# Interface mutations in a minibinder designed against CitB

Target, the transcriptional regulatory protein CitB of Klebsiella pneumoniae: MDSITTLIVEDEPMLAEILVDNIKQFPQFDVIGIADKLESARKQLRLYQPQLILLDNFLPDGKGIDLIRHAVSTHYKGRIIFITADNHMETISEALRLGVFDYLIKPVHYQRLQHTLERFARYRSSLRSSEQASQLHVDALFNIQAREQTEPASAPLRGIDESTFQRVLQLFADPTVVHTADSLARILGSSKTTARRYLEQGVKNDFLEAEISYGKVGRPERIYHGKQTYPEQR

Starting binder, 67 residues: MSRRSDRRYREIVRLLLRYLKEHNPEPLEKALRGFREISDKQREKIVSMAWFFSGGGGLYRLFRELE

Structure prediction before any mutation:
Amino acid sequence: MDSITTLIVEDEPMLAEILVDNIKQFPQFDVIGIADKLESARKQLRLYQPQLILLDNFLPDGKGIDLIRHAVSTHYKGRIIFITADNHMETISEALRLGVFDYLIKPVHYQRLQHTLERFARYRSSLRSSEQASQLHVDALFNIQAREQTEPASAPLRGIDESTFQRVLQLFADPTVVHTADSLARILGSSKTTARRYLEQGVKNDFLEAEISYGKVGRPERIYHGKQTYPEQR
Amino acid sequence: MSRRSDRRYREIVRLLLRYLKEHNPEPLEKALRGFREISDKQREKIVSMAWFFSGGGGLYRLFRELE
Repeated sequence: MDSITTLIVEDEPMLAEILVDNIKQFPQFDVIGIADKLESARKQLRLYQPQLILLDNFLPDGKGIDLIRHAVSTHYKGRIIFITADNHMETISEALRLGVFDYLIKPVHYQRLQHTLERFARYRSSLRSSEQASQLHVDALFNIQAREQTEPASAPLRGIDESTFQRVLQLFADPTVVHTADSLARILGSSKTTARRYLEQGVKNDFLEAEISYGKVGRPERIYHGKQTYPEQR
Repeated sequence: MSRRSDRRYREIVRLLLRYLKEHNPEPLEKALRGFREISDKQREKIVSMAWFFSGGGGLYRLFRELE
């Protein structure tokens, strides 16, 4: 069987173990090493020739982006996925120029991680075909690589992105937490109208409750909090 | 040897990931019931996993309170 050999480059041992536990949920992947710093990653890259590297940019002996440059200079045949707290556009732009497969910003939404691993498995499967490819096959390969960046999974059908909606619900996991459209908009970096769509979807789906607060100046404001629906059932 | 603890830990991880995928409450309830039956180190890993996927949200706080 052609498992996808994977190297994890993460200096926090607990986070590396979390990644291992997650990848083990996908039978196509096989974690063959963990590197806690850049020098170890270079050695293991040379030694094991992994097909996939999961890479943090912040390492004790340098930046993960330098591993990518090293891999390119040594004609590495595998692909790289960033999983990092580094959200600077300069780093993201450089990663794009160097051809990384995907870039995940911590904290990582589970569906987003699952999605990229599924995409990579499809990418690898598509590459195993014959020596020559039709235009249709080429288009499928490039569409797989670009899908997360260009295609909205839910499309703007109701102005709701599913991953953002789950983030919003997580903000309300403590039922004492209260938000308005304005406060949520600031957290999301969105318009107030966009934030309200998420909040009202949460109310419609029975995850949130809305009520009116009159504030200090007597002006009514719609406020939202989580429902006490857990544990649910008997 | 903590073979029972390891099997319980793997079950809790599977249930938690299923909750994160589906958002049905039953897998989370089962994970919470088993959380106290695993080792301290394994509990730390579950709390770290909740942080990794929620960034300090209610899932993290829920497991943190039980730790």

The site on CitB includes a helix bearing nonpolar Met14, Leu15, Ile18 and Leu19 beside acidic Glu17 and Asp21, together with the stretch from Lys106 to Gln114 and a loop around Tyr230. All structures here are predicted, and each binding outcome is computed from them rather than measured. Each step mutates the reference, the best design so far, and is compared with it.

## Binder helices and connecting loops

In step 1, introducing P25L, F53M and G55W is predicted to lower binding. Neither this variant nor the starting design can be placed reliably on CitB, so contacts offer no explanation. The start remains the reference.

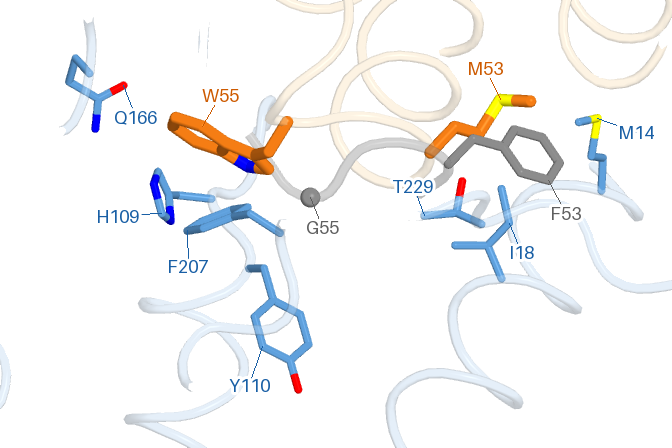
F53M and G55W near CitB Met14, Ile18 and Tyr110, with the old binder overlaid on the new pose, old side chains gray, new ones orange and target residues blue. In every panel, a dashed line is a polar contact in that particular model; only those that persist from model to model count as bonds in the text.

Once P25W, W51M and R61F are made in step 2, the binder is expected to bind about as before. Its placement stays uncertain, and the mutations are dropped.

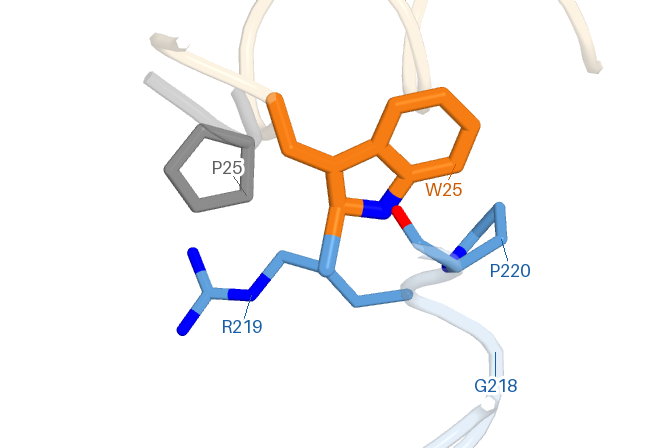
P25W near CitB Gly218, Arg219 and Pro220, with the old binder overlaid.

Step 3, M49F with G58S, is a probable wash for predicted binding. No dependable pose emerges, and neither mutation is kept.

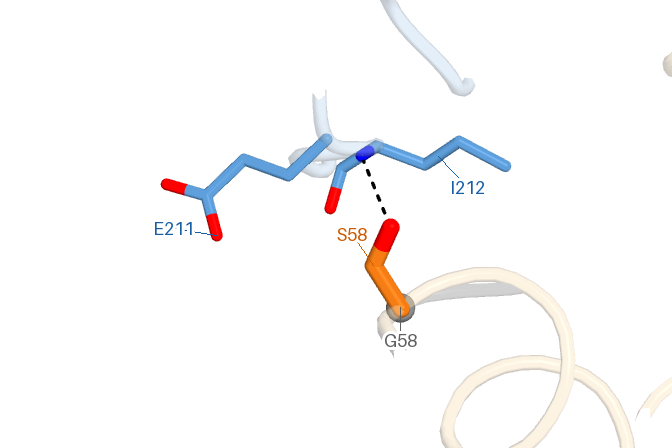
G58S near CitB Glu211 and Ile212, with the old binder overlaid.

What L17N, H23N and N24D do in step 4 is improve predicted binding, and a defined pose appears. On binder helix 1, Asn17 rests against CitB Tyr110. In the following loop, Asn23 hydrogen-bonds to CitB Glu200, makes a backbone hydrogen bond with Arg196 and touches Arg222, while binder Asp24 forms a salt bridge with CitB Arg196. Short polar side chains plausibly suit this charged patch, although no mutation is tested alone. All three enter the reference.

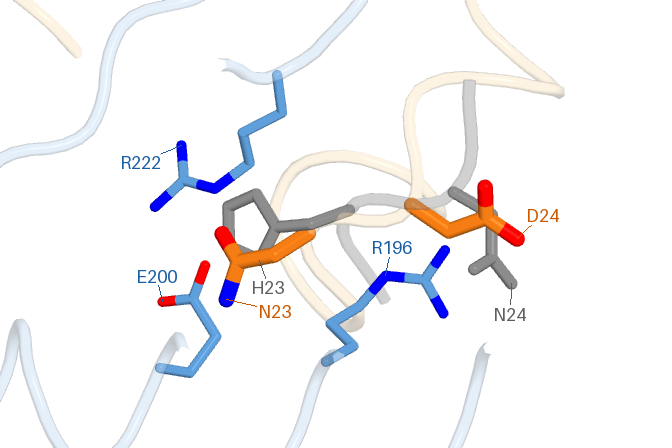
H23N and N24D near CitB Arg196, Glu200 and Arg222, with the old binder overlaid.

## The Met14 helix and the C-terminal region of CitB

Step 5 evaluates I12A, K21A and L62R, and the prediction is strongly unfavorable. In the reference, binder Lys21 meets CitB Tyr110 and Gln111, binder Leu62 lies against CitB Ile212, Ser213 and Tyr214, and binder Ile12 has no consistent partner. The variant has no reliable pose and is discarded. A charge in place of Leu62 may disturb this arrangement, but its effect is not isolated.

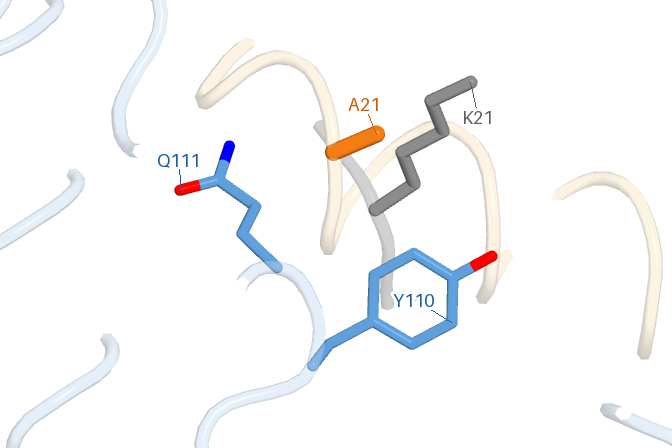
K21A beside CitB Tyr110 and Gln111.

Introducing N23G, E29R and L66A in step 6 is predicted to weaken binding. Binder Gly23 loses the asparagine's hydrogen bonds, and charge reversal at position 29 removes a salt bridge to CitB Arg219. Binder Leu66 only grazes CitB Tyr214, so its loss probably matters less. New packing between binder helix 3 and CitB Met14, Leu19 and Asn22 apparently fails to compensate, and the reference stands.

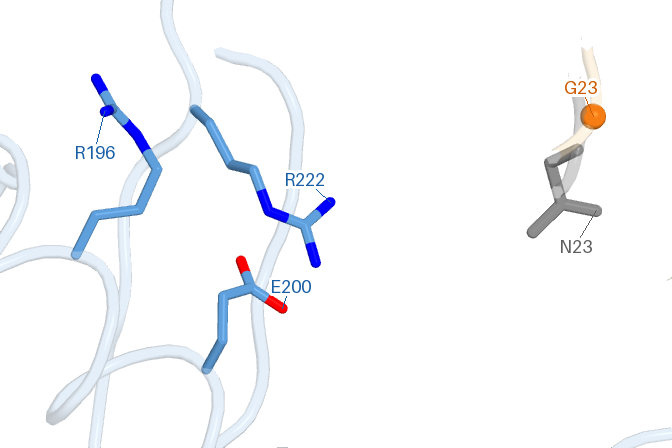
N23G beside CitB Arg196, Glu200 and Arg222.

Step 7, with K45Y, F53S and L62K, is a probable large impairment in modelled binding. Reference Lys45 pairs with CitB Glu17 and Asp21, and reference Phe53 sits against CitB Ile18, Tyr110 and Leu113. Tyrosine lacks the charge, serine lacks the ring, and lysine adds charge where Leu62 packs. Any of these could explain why the pose becomes uncertain, and none is kept.

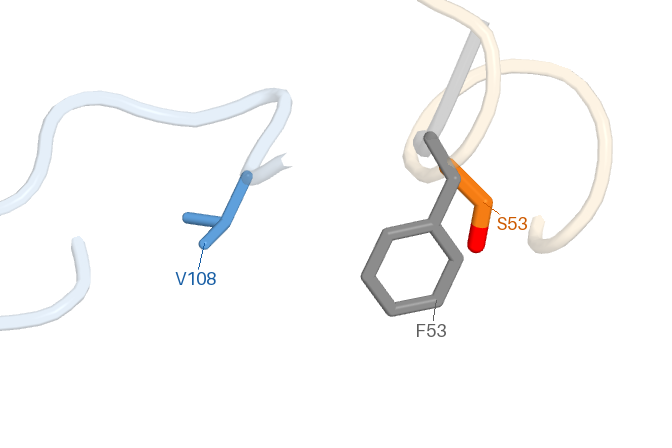
F53S near CitB Val108, with the old binder overlaid.

Once D24W and K45H are made in step 8, the binder is expected to bind far more loosely. Both replace salt-bridging residues, Asp24 opposite CitB Arg196 and Lys45 opposite CitB Glu17 and Asp21. Bulky tryptophan and mostly neutral histidine are presumably poor substitutes. The variant cannot be placed with confidence and is set aside.

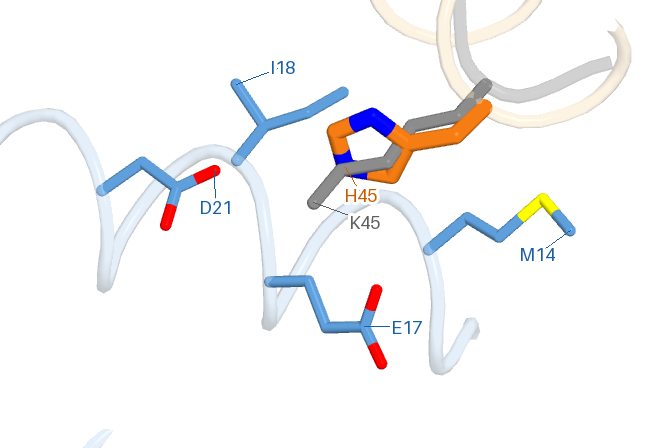
K45H beside CitB Met14, Glu17, Ile18 and Asp21.

The effect of N23K, E44W and L59V in step 9 is to reduce predicted binding sharply. In the reference, Asn23 hydrogen-bonds to CitB Glu200, Glu44 leans on CitB Met14, and Leu59 brushes CitB Ile212. The larger side chains at 23 and 44 may fit poorly, but there is no trustworthy pose to check. The reference is unchanged.

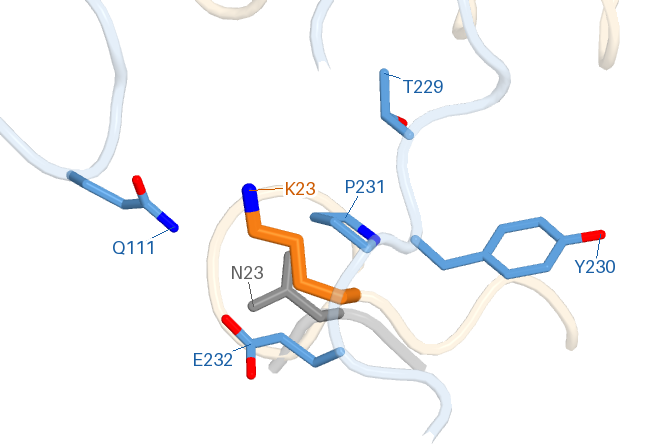
N23K near CitB Gln111, Thr229 and Tyr230, with the old binder overlaid.

Step 10 assesses N23G with L62R, and the computed result is strongly unfavorable. The binder gives up both the polar side chain of Asn23 and the nonpolar one of Leu62, and its pose is no longer defined. Because a pose survives N23G in step 6, L62R may add to the damage in this background. Neither is retained.

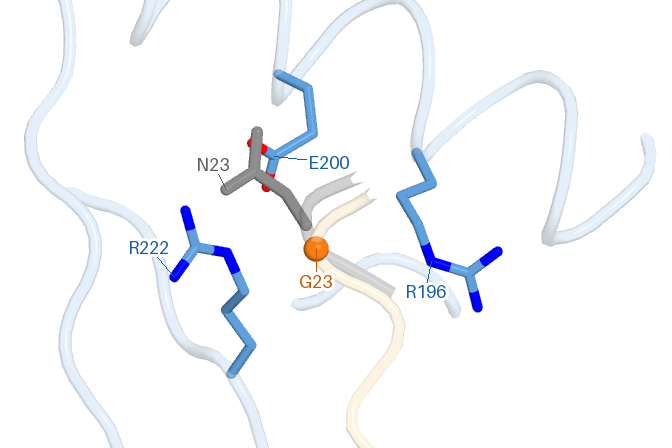
N23G beside CitB Arg196, Glu200 and Arg222.

## Around CitB Glu17, Tyr110 and Arg219

Introducing K21A, K41Y and W51Y in step 11 is predicted to raise binding slightly. Binder Ala21 preserves the packing against CitB Tyr110 and the backbone hydrogen bond to Gln111, so these need no lysine. Whereas binder Lys41 only skims CitB Met14, Tyr41 lies against Met14 and Glu17 and hydrogen-bonds to the latter. A ring with a hydroxyl plausibly suits this mixed surface. Binder Tyr51 loses the tryptophan's faint contact with CitB Pro107.

Elsewhere, binder Tyr9 and Asn17 gain hydrogen bonds to CitB Asp21 and Asn22, respectively, while binder Phe52 and Phe53 leave CitB Ile18. The credit cannot be divided, and all three mutations join the reference.

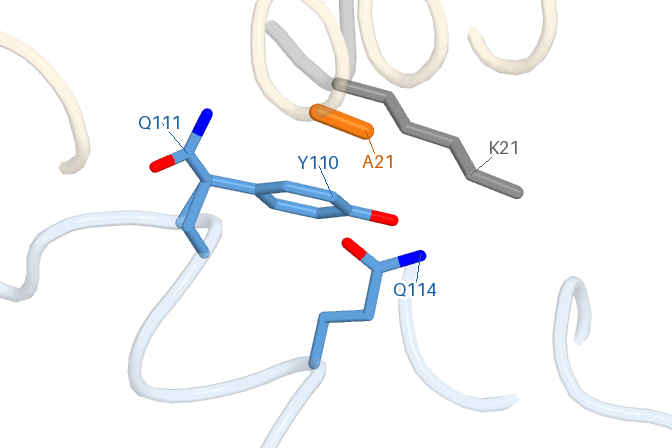
K21A beside CitB Tyr110, Gln111 and Gln114.

With P25E and E29R in place in step 12, the binder is expected to bind more loosely. Packing of binder Pro25 against CitB Glu221 and Arg222 disappears, as does the salt bridge from binder Glu29 to CitB Arg219. The pose shifts, and binder Tyr9 and Asn17 lose their hydrogen bonds. Repulsion between arginines could contribute, as in step 6. The variant is dropped.

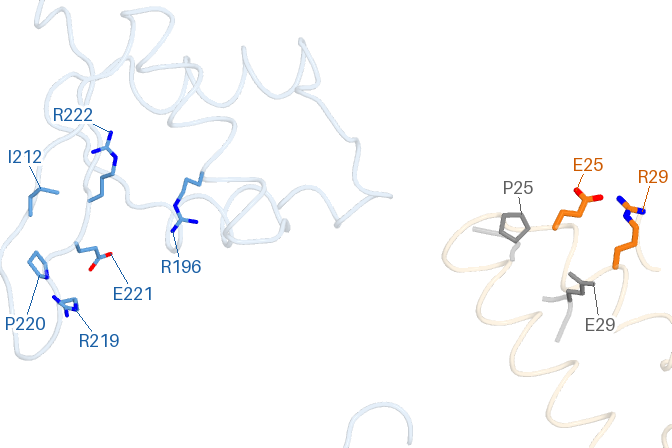
P25E and E29R near CitB Arg219, Pro220, Glu221 and Arg222.

## Binder helix 3 and its surroundings

Step 13, K45V with G58L, is a probable severe impairment in predicted binding. Valine cannot reproduce the salt bridges of binder Lys45 to CitB Glu17 and Asp21. Binder Gly58 scarcely reaches CitB Ile212, but leucine could strain its loop. No reliable placement remains, and the reference stands.

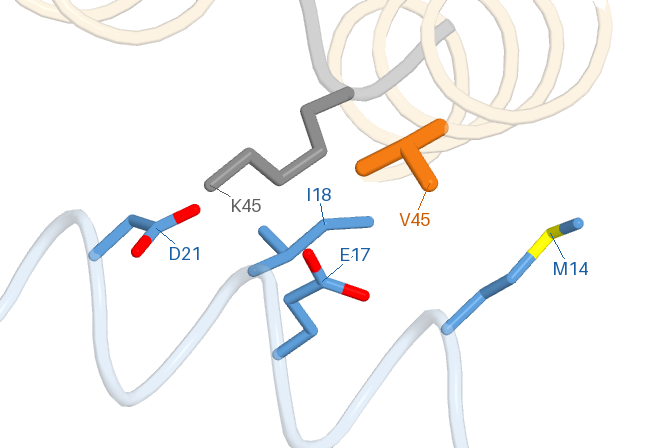
K45V beside CitB Met14, Glu17, Ile18 and Asp21.

What K45Y and F53S do in step 14 is greatly reduce predicted binding. They remove the charge of binder Lys45 and the ring of Phe53, which in this reference meets CitB Asn22, Tyr110 and Leu113. The pose becomes uncertain as in step 7, this time with Leu62 intact, so the pair suffices for the loss. Both are rejected.

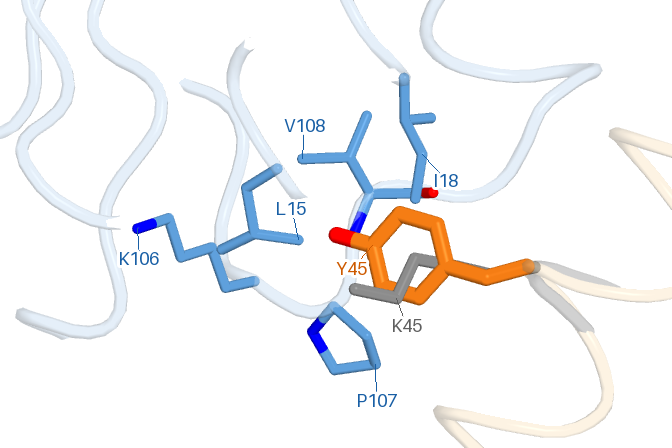
K45Y near CitB Leu15, Ile18 and Pro107, with the old binder overlaid.

Step 15 evaluates S48L and L62R, and the prediction is strongly favorable. Binder Ser48 hardly reaches CitB Met14 and Ile18, whereas Leu48 nestles against both and Leu15. The pose shifts, bringing binder Lys45 and Phe53 onto CitB Ile18 and binder Phe52 onto CitB Pro107. Meanwhile, binder Arg62 gives up the leucine's contacts around CitB Ile212, and binder Tyr19 and Asn23 lose hydrogen bonds to CitB Arg222 and Glu200, respectively.

Since L62R accompanies large losses in steps 5 and 10, the likeliest reading is that Leu48 fills a hydrophobic patch and makes those other contacts dispensable, although S48L is never tested alone. Both mutations are carried forward.

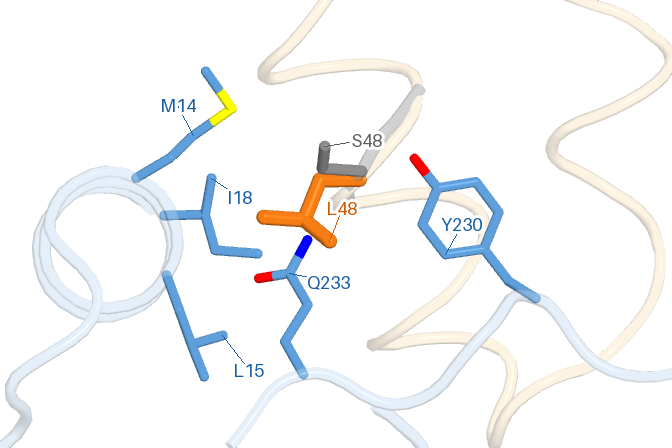
S48L near CitB Met14, Leu15 and Ile18, with the old binder overlaid.

## The rim of the interface

Introducing R10D and G57E in step 16 is predicted to lower binding. Neither original residue contacts the target consistently, nor does Glu57, and Asp10 merely grazes CitB Lys24. The pose shifts, and binder Phe53 leaves CitB Leu19 while polar contacts form, including a salt bridge from binder Glu26 to CitB Lys192. Contacts at the mutated positions do not explain the decline, and the reference is retained.

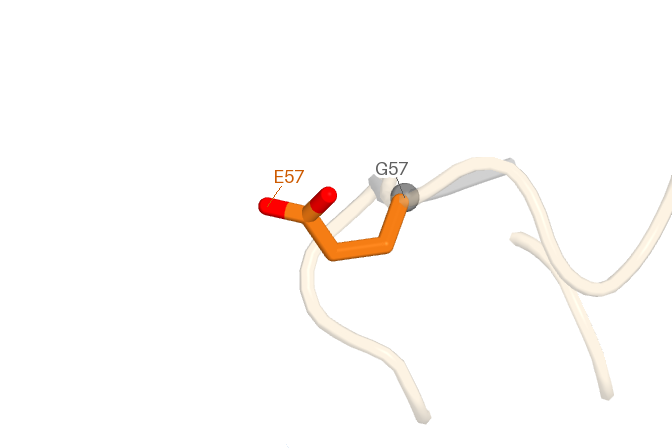
G57E with the old binder overlaid and no CitB residue near enough to draw.

Once I12A, P25E and R43K are made in step 17, the binder is expected to bind much as before. None of these positions has a stable target partner in the reference, and Glu25 only brushes CitB Lys204. Binder Pro25 no longer has the packing at stake in step 12, which may explain the tolerance. Contacts gained elsewhere bring no clear benefit, and the mutations are not kept.

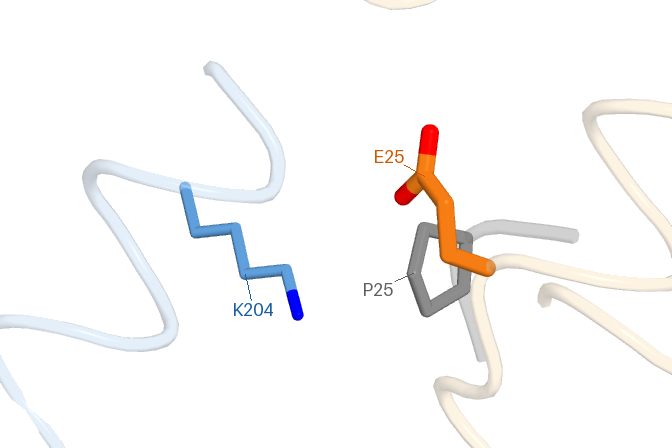
P25E near CitB Lys204.

## The whole interface

The best design comes from step 15. It carries L17N, K21A, H23N, N24D, K41Y, S48L, W51Y and L62R, has a confidently modelled interface, and is predicted to bind far better than the start.

Final sequence: MSRRSDRRYREIVRLLNRYLAENDPEPLEKALRGFREISDYQREKIVLMAYFFSGGGGLYRRFRELE

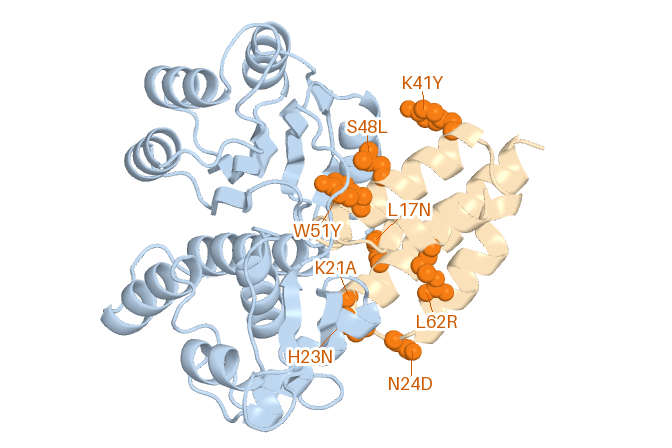
The final complex, with CitB pale blue, the binder pale orange and side chains that differ from the start as orange spheres.

The predictions favor a binder whose helix 3 presents a hydrophobic face to CitB Leu15 and Ile18, with leucine at 48, methionine at 49 and phenylalanines at 52 and 53. The phenylalanines also pair backbone to backbone with CitB Val108 and Tyr110, respectively. Alongside, the models favor a positive lysine at 45 for CitB Glu17 and Asp21, and tyrosines at 41 and 51 that both pack and hydrogen-bond, at CitB Glu17 and Tyr230. Binder helix 1 adds hydrogen bonds from Tyr9 and Asn17 and covers CitB Tyr110 with Leu20 and Ala21.

The changes to avoid are removing the charge at 45 or placing a small polar residue at 53, since every such variant is predicted to bind far worse, though each carries other mutations too. The roles of binder positions 23, 25 and 62 depend on the pose, and the predictions favor fuller packing around CitB Ile18 even at the cost of contacts made by these positions.